Engineer: The target is pyridoxamine 5'-phosphate oxidase from Nocardioides.

Target sequence: MSIPVEIADLAAALEDFGAGYLLTVSTSAGVKAVTVEPTLEGGTLLVRAPGRGTLANLAAHEAVTVLFPPREPRGHTLLVDGTATACGDTGEDVRVEPTGAVLHRPADHADGPPAPGAGGCGHDCTPVT

Starting nanobody: QVQLQESGGGLVQPGGSLRLSCAASGSNSFFAEMGWYRQAPGKQRELVAAITFDGDTDYADSVKGRFTISRDNAKNTVYLQMNSLKPEDTAVYYCTARRFSGESDYWGQGTQVTVSS

A model of the two together, with the target as the first chain:
Amino acid sequence: MSIPVEIADLAAALEDFGAGYLLTVSTSAGVKAVTVEPTLEGGTLLVRAPGRGTLANLAAHEAVTVLFPPREPRGHTLLVDGTATACGDTGEDVRVEPTGAVLHRPADHADGPPAPGAGGCGHDCTPVT
Amino acid sequence: QVQLQESGGGLVQPGGSLRLSCAASGSNSFFAEMGWYRQAPGKQRELVAAITFDGDTDYADSVKGRFTISRDNAKNTVYLQMNSLKPEDTAVYYCTARRFSGESDYWGQGTQVTVSS
Repeated sequence: MSIPVEIADLAAALEDFGAGYLLTVSTSAGVKAVTVEPTLEGGTLLVRAPGRGTLANLAAHEAVTVLFPPREPRGHTLLVDGTATACGDTGEDVRVEPTGAVLHRPADHADGPPAPGAGGCGHDCTPVT
Repeated sequence: QVQLQESGGGLVQPGGSLRLSCAASGSNSFFAEMGWYRQAPGKQRELVAAITFDGDTDYADSVKGRFTISRDNAKNTVYLQMNSLKPEDTAVYYCTARRFSGESDYWGQGTQVTVSS
């Protein structure tokens, strides 16, 4: 299931998420994923020094996705599609211009509110009995 | 820090109506799910109604047809319209919310609803 996120709402959506992955495509159509901690700046995502392999992919193919995994297994993934260019003093950084975003989870993860008092160990904890 | 604040509770006669509201503050984030639980004295909390960000609803059998949940996503607010109230609806009503990432469930302090002559 996918819920569209307007680009104007991306800052609010990002509050729920932490580190993510920058996905780039090589000239051989391989997907490269690297861990990133992007910052939102003026409506674009700034990625510091994601590495030479990523930069090489971007030189050939500018389309990217930034994937933010859920914090808990049954939470949503935030997917931000966009186009990316090198930036920074020596071209070592990447700036992603978002073109679309969605919140996604498998349909069978839509469980509704948690039962009160279950487990007692906080969210997403279940005692092994 | 997210805080949920319920309002709209009170004393009402059987057959009457109340509308509960719950506003989330302390974050601009959106919530994947918002809802209402209730707890009568000496009983466990039970689900009353839940609503997803895109409008899917779930109701306890005991309130179907009488209660309506809705939300205003722009205000981070959930509502519970309670019609045809009965004495057995008397309880503390708690607002809940869950982030899209799944990390946290938030709970309000509760608002008392009393249905009595």

Analyst: All structures and binding effects here are computational predictions, with no experimental measurements behind them.

Engineer: Numbering each chain sequentially, what does Ser27→His in the binder's CDR1 do?

Analyst: Predicted binding is reduced. Serine hydrogen-bonds to the target's Glu15, whereas histidine hardly reaches it. The small hydroxyl seems better placed for that carboxylate, and the starting design remains the running best.

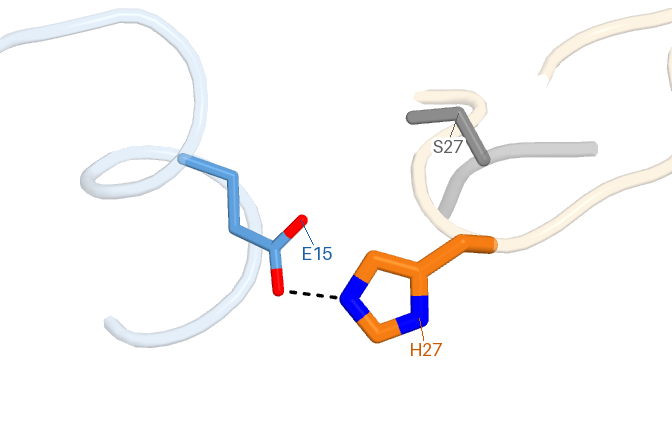
Ser27→His beside target Glu15, with the old side chain gray, the new one orange and target residues blue. These views use one predicted model apiece and draw its polar contacts as dashes; the text goes by what most predictions agree on, which may be fewer bonds.

Engineer: What about Ser29→Lys, in the same loop?

Analyst: This also reduces predicted binding. Lysine might seem suited to the target's acidic Asp16, but it loses serine's hydrogen bond there and finds no lasting partner. New hydrogen bonds from binder Asn28 and Tyr37 to the target backbone apparently do not compensate.

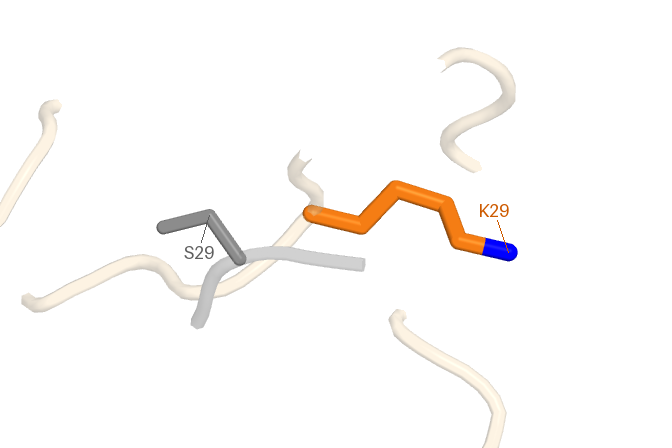
Ser29→Lys, with the old binder overlaid on the new pose and no target residue near enough to draw.

Engineer: In CDR3, how does Phe100→Glu fare?

Analyst: Predicted binding is greatly reduced. Phenylalanine rests against target Ile3, His76 and Leu103, while its backbone hydrogen-bonds to Asp16 and His76. The mutant cannot be placed reliably, but a charged group probably suits this largely nonpolar patch poorly.

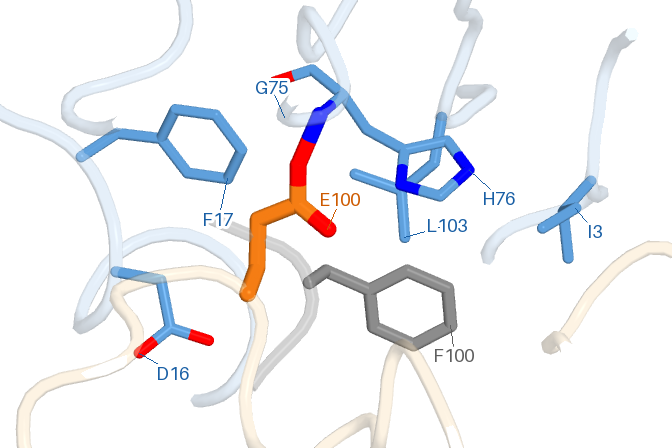
Phe100→Glu among target residues including Ile3, Asp16, His76 and Leu103.

Engineer: And the opposite charge, Phe100→Arg?

Analyst: Again predicted binding is sharply reduced, with no dependable pose. Since both charges fare badly, the likely cause is loss of the ring's nonpolar packing. Phe100 stays.

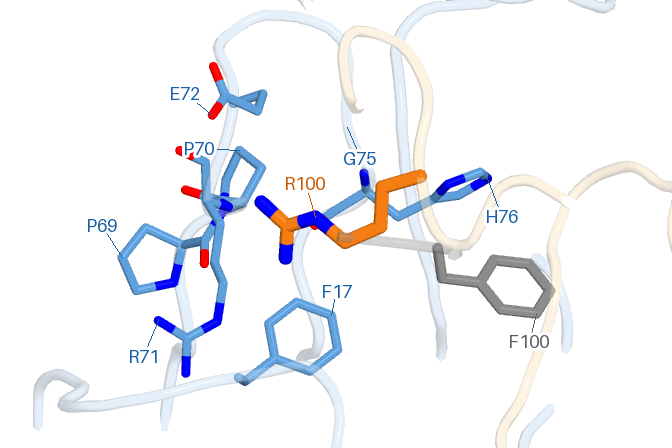
Phe100→Arg overlaid on the earlier pose, near target Phe17, Pro70, Arg71 and His76.

Engineer: What happens next door with Ser101→Phe?

Analyst: There is a large reduction in predicted binding. Serine nestles against target Asp16, Phe17 and Arg71, hydrogen-bonds to the Asp16 backbone, and pairs its own backbone with those of Arg71 and Glu72. A ring may not fit there, although the mutant's placement is uncertain.

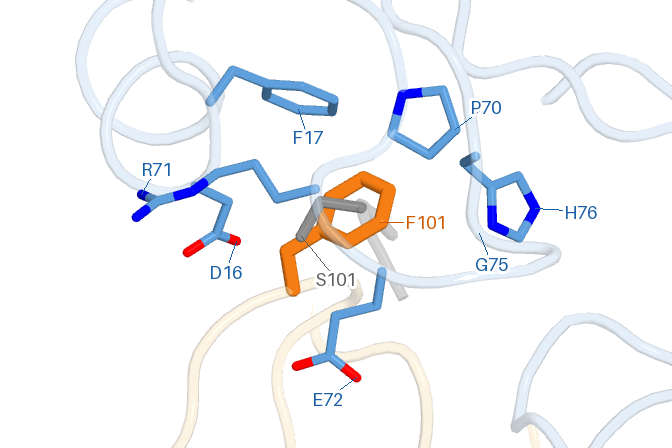
Ser101→Phe with target residues including Asp16, Phe17, Arg71 and Glu72.

Engineer: How does Gly102→Arg, also in CDR3, compare?

Analyst: Predicted binding is improved, making this mutant the running best. Glycine only grazes target Glu72 and Gly75. Arginine lies against Arg71 and Glu72 and forms salt bridges with Asp16 and Glu72, which plausibly outweigh repulsion from Arg71.

The pose also moves. Binder Asn28, Ser101 and Glu103 gain hydrogen bonds to target Glu15, Asp16 and Glu72, respectively. Binder Ser29 and Tyr37 lose theirs to Asp16 and Pro113, and binder Glu33 loses its salt bridge with Arg105.

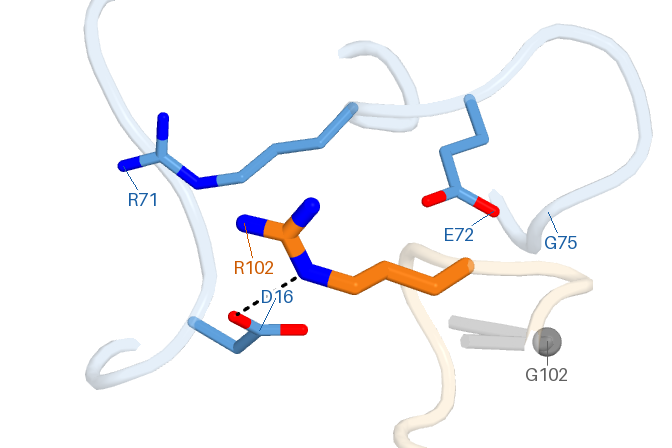
Gly102→Arg with target Asp16, Arg71, Glu72 and Gly75.

Engineer: With Arg102 carried forward, what does Ala32→Val do in CDR1?

Analyst: It strongly reduces predicted binding. Alanine only brushes target His76, and the mutant has no trustworthy pose, so the contacts do not explain a loss this large.

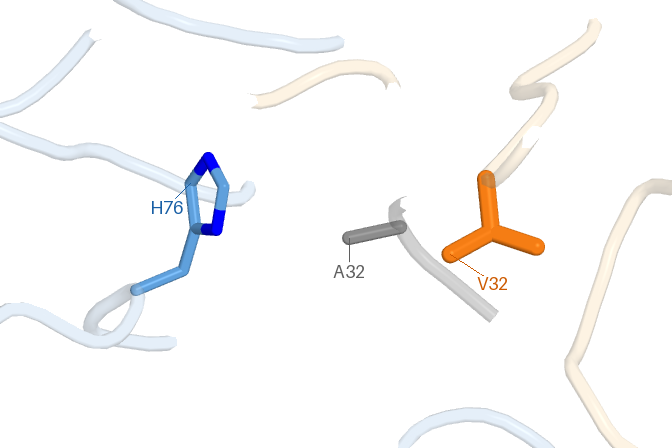
Ala32→Val beside target His76.

Engineer: What about Ser101→Gly?

Analyst: Predicted binding is greatly reduced, and the binding geometry becomes uncertain. In the running best, serine hydrogen-bonds to both the side chain and backbone of target Asp16. Glycine removes the hydroxyl and adds flexibility, which may unsettle the backbone pairing with Arg71 and Glu72.

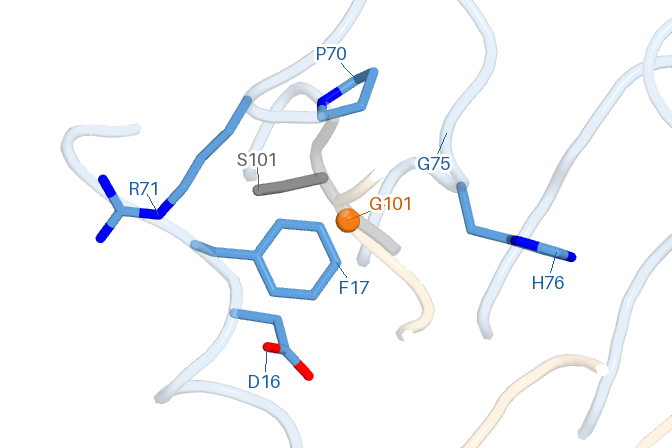
Ser101→Gly near target Asp16, Phe17, Pro70 and Arg71.

Engineer: Back in CDR1, what comes of Ser27→Arg?

Analyst: Predicted binding is reduced, even though a salt bridge replaces the hydrogen bond to target Glu15. The binder repositions, recovering contacts that include its Glu33 bridge to target Arg105. However, its Asn28 and Ser29 lose backbone hydrogen bonds to Glu15, and its Phe30 leaves target Ala12. The disturbance to CDR1 may cost more than the new bridges supply, so Ser27 stays.

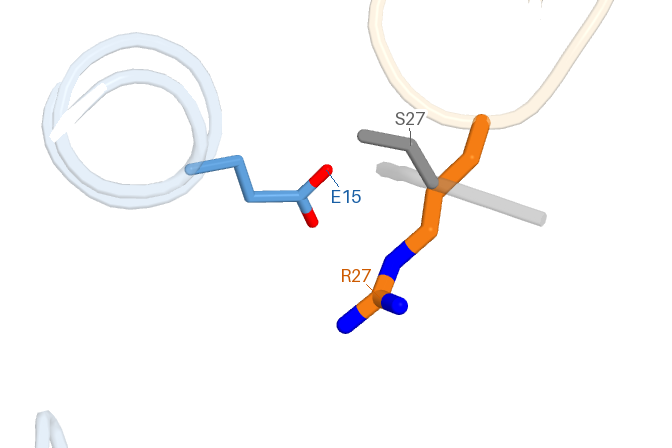
Ser27→Arg beside target Glu15.

Engineer: And Arg99→Leu in CDR3?

Analyst: This improves predicted binding and joins Arg102 in the running best. Leucine keeps the packing against target Asp16 but gives up arginine's salt bridge, so the contacts alone do not explain the gain. One possibility is that it eases the crowding of positive charge in a loop that also carries Arg98 and Arg102.

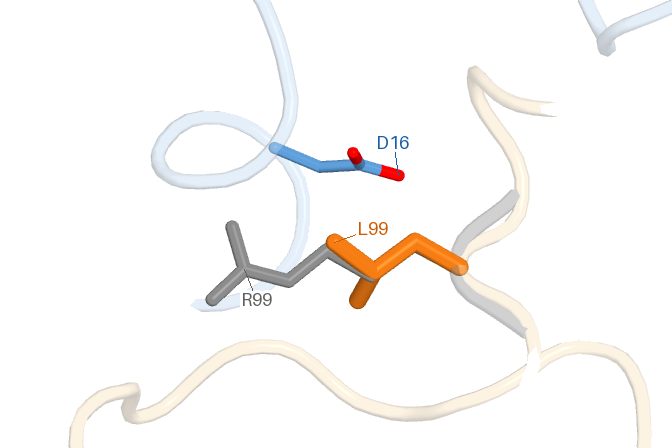
Arg99→Leu beside target Asp16.

Engineer: On that background, how does Ser101→Thr do?

Analyst: The mutant's predicted binding is reduced. Threonine keeps a hydrogen bond to the target's Asp16 side chain and the backbone pairing with Arg71 and Glu72. It also touches Pro70, and binder Arg102 gains a salt bridge to Asp16 that the running best now lacks. But serine's other hydrogen bonds to Asp16 disappear, as do those from binder Phe100 to Asp16 and binder Asn28 to Glu15. Even an added methyl appears to distort this network.

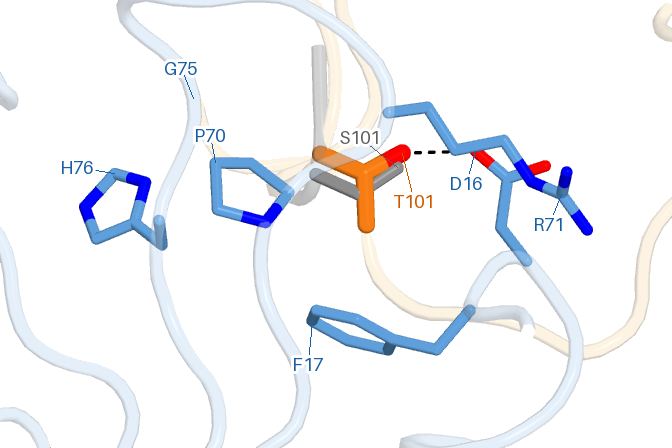
Ser101→Thr near target Asp16, Phe17, Pro70 and Arg71.

Engineer: What does Ser101→Lys give?

Analyst: Greatly reduced predicted binding, without a credible pose. Although lysine complements target Asp16 in charge, it is probably too long to reproduce serine's close hydrogen bonds.

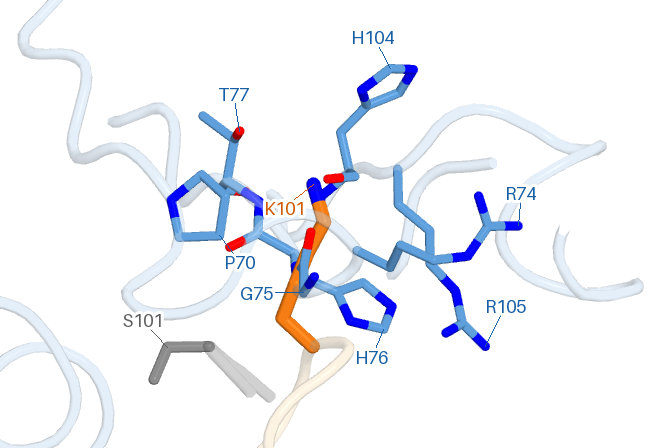
Ser101→Lys overlaid on the earlier pose, near target Pro70, Arg74, His76 and Arg105.

Engineer: Further along CDR3, what about Ser104→Phe?

Analyst: Predicted binding is essentially unchanged. Hydrogen bonds to target Glu72 give way to packing against the same residue, and binder Ser101 picks up contact with target Pro70. The exchange seems about even, and the running best keeps Ser104.

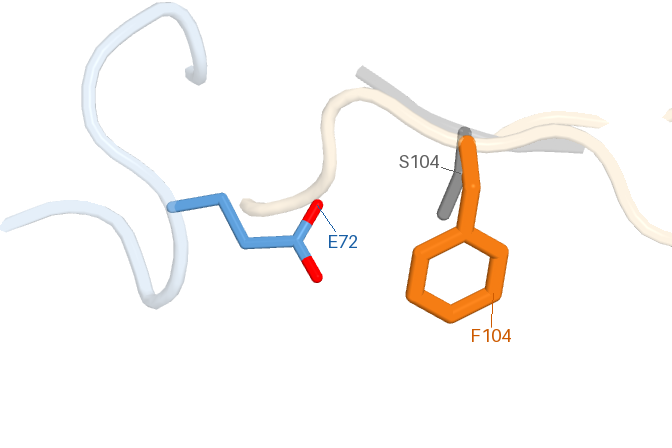
Ser104→Phe beside target Glu72.

Engineer: How does its neighbour respond to Glu103→Asn?

Analyst: Predicted binding is improved, and Asn103 enters the running best. Glutamate touches target Glu72 and Arg74, putting its negative charge close to that of Glu72. Asparagine no longer leans on Glu72 but keeps the backbone hydrogen bond to it, along with the Arg74 contact. Relief of charge repulsion is the likely benefit.

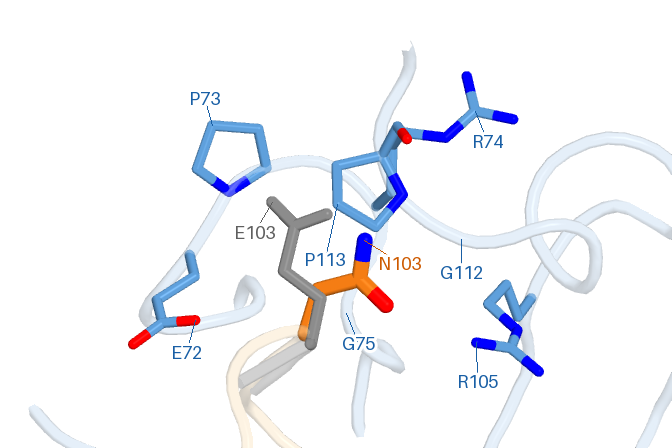
Glu103→Asn with target residues including Glu72, Pro73 and Arg74.

Engineer: With Asn103 in place, what does Ser104→Arg do?

Analyst: It reduces predicted binding substantially. Arginine trades serine's hydrogen bonds to target Glu72 for packing and a salt bridge, but the pose changes. Binder Asn28 loses a hydrogen bond to target Glu15, and binder Asn103 parts from Arg74. Since phenylalanine is tolerated in the earlier background, this rearrangement is a likelier cause than bulk alone.

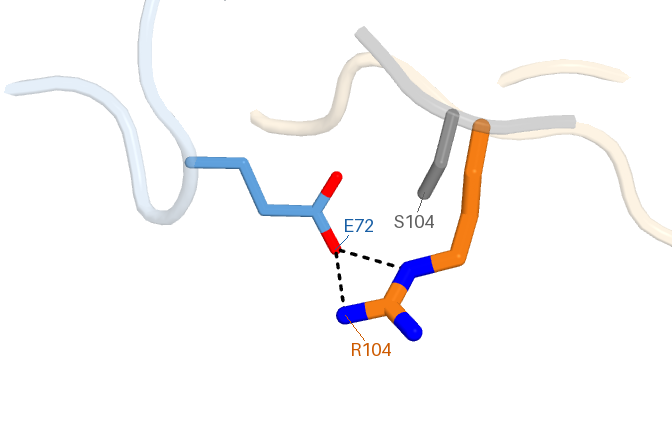
Ser104→Arg beside target Glu72.

Engineer: What is the effect of Ser101→Val?

Analyst: Predicted binding is sharply reduced, and no reliable arrangement emerges. Valine resembles threonine in shape but has no hydroxyl to offer target Asp16. Together with the other substitutions here, this suggests that the site needs both small size and a hydroxyl.

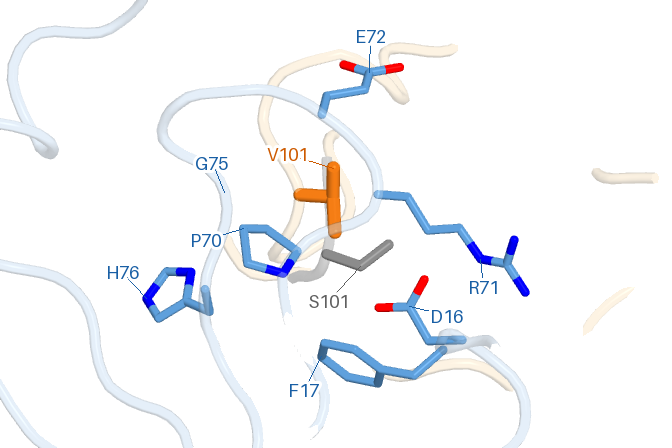
Ser101→Val overlaid on the earlier pose, near target Asp16, Phe17, Arg71 and Glu72.

Engineer: And Arg102→Glu?

Analyst: A large reduction in predicted binding follows. Both side chains lie against target Arg71 and Glu72, but glutamate bridges to Arg71 and faces a like charge in Glu72, reversing arginine's situation. Binder Ser101 also gains a hydrogen bond to Arg71. With target Asp16 nearby as well, this spot probably favors a positive charge overall, and Arg102 is retained.

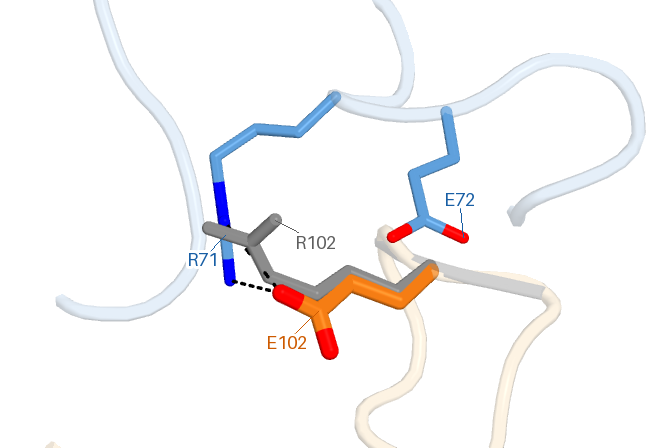
Arg102→Glu with target Arg71 and Glu72.

Engineer: Which design is best overall?

Analyst: The one combining Arg99→Leu, Gly102→Arg and Glu103→Asn, whose predicted binding is greatly improved over the start and whose interface is modelled with confidence.

Final sequence: QVQLQESGGGLVQPGGSLRLSCAASGSNSFFAEMGWYRQAPGKQRELVAAITFDGDTDYADSVKGRFTISRDNAKNTVYLQMNSLKPEDTAVYYCTARLFSRNSDYWGQGTQVTVSS

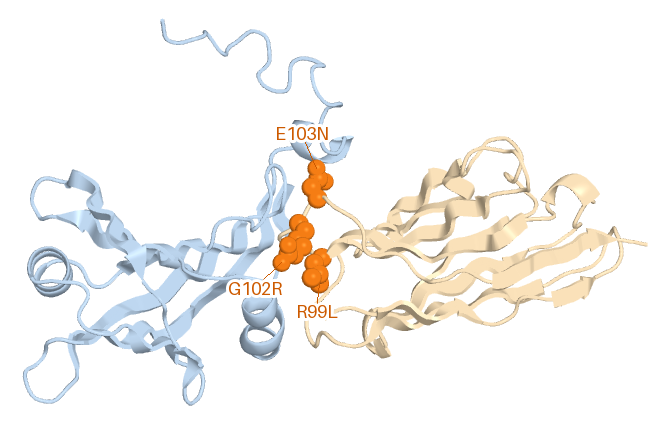
The final complex, with the target pale blue, the binder pale orange and the side chains changed from the start as orange spheres.

Engineer: What does this target want from a binder?

Analyst: The predictions favor an interface centred on CDR3. Binder position 100 suits a nonpolar ring against target Ile3, His76 and Leu103. Position 101 suits serine, hydrogen-bonded to target Asp16 while its backbone pairs with Arg71 and Glu72. Around these anchors, the preferences are leucine at 99 against Asp16, arginine at 102 bridging to Glu72, neutral asparagine at 103 against Arg74, and serine at 104 bonding to Glu72, though phenylalanine may serve there.

Support comes from binder Asn28, Ser29 and Phe30 along the target's helical residues from Asp9 to Glu15, and from CDR2's Phe53 against target Ile3. The small residues at binder positions 27, 29 and 32 fare better than the larger replacements tried.

The predictions argue against charge at 100, replacing Ser101, glutamate at 102 or 103, and arginine at 27 or 104. They favor a new salt bridge only when the rest of the interface does not pay too much for it.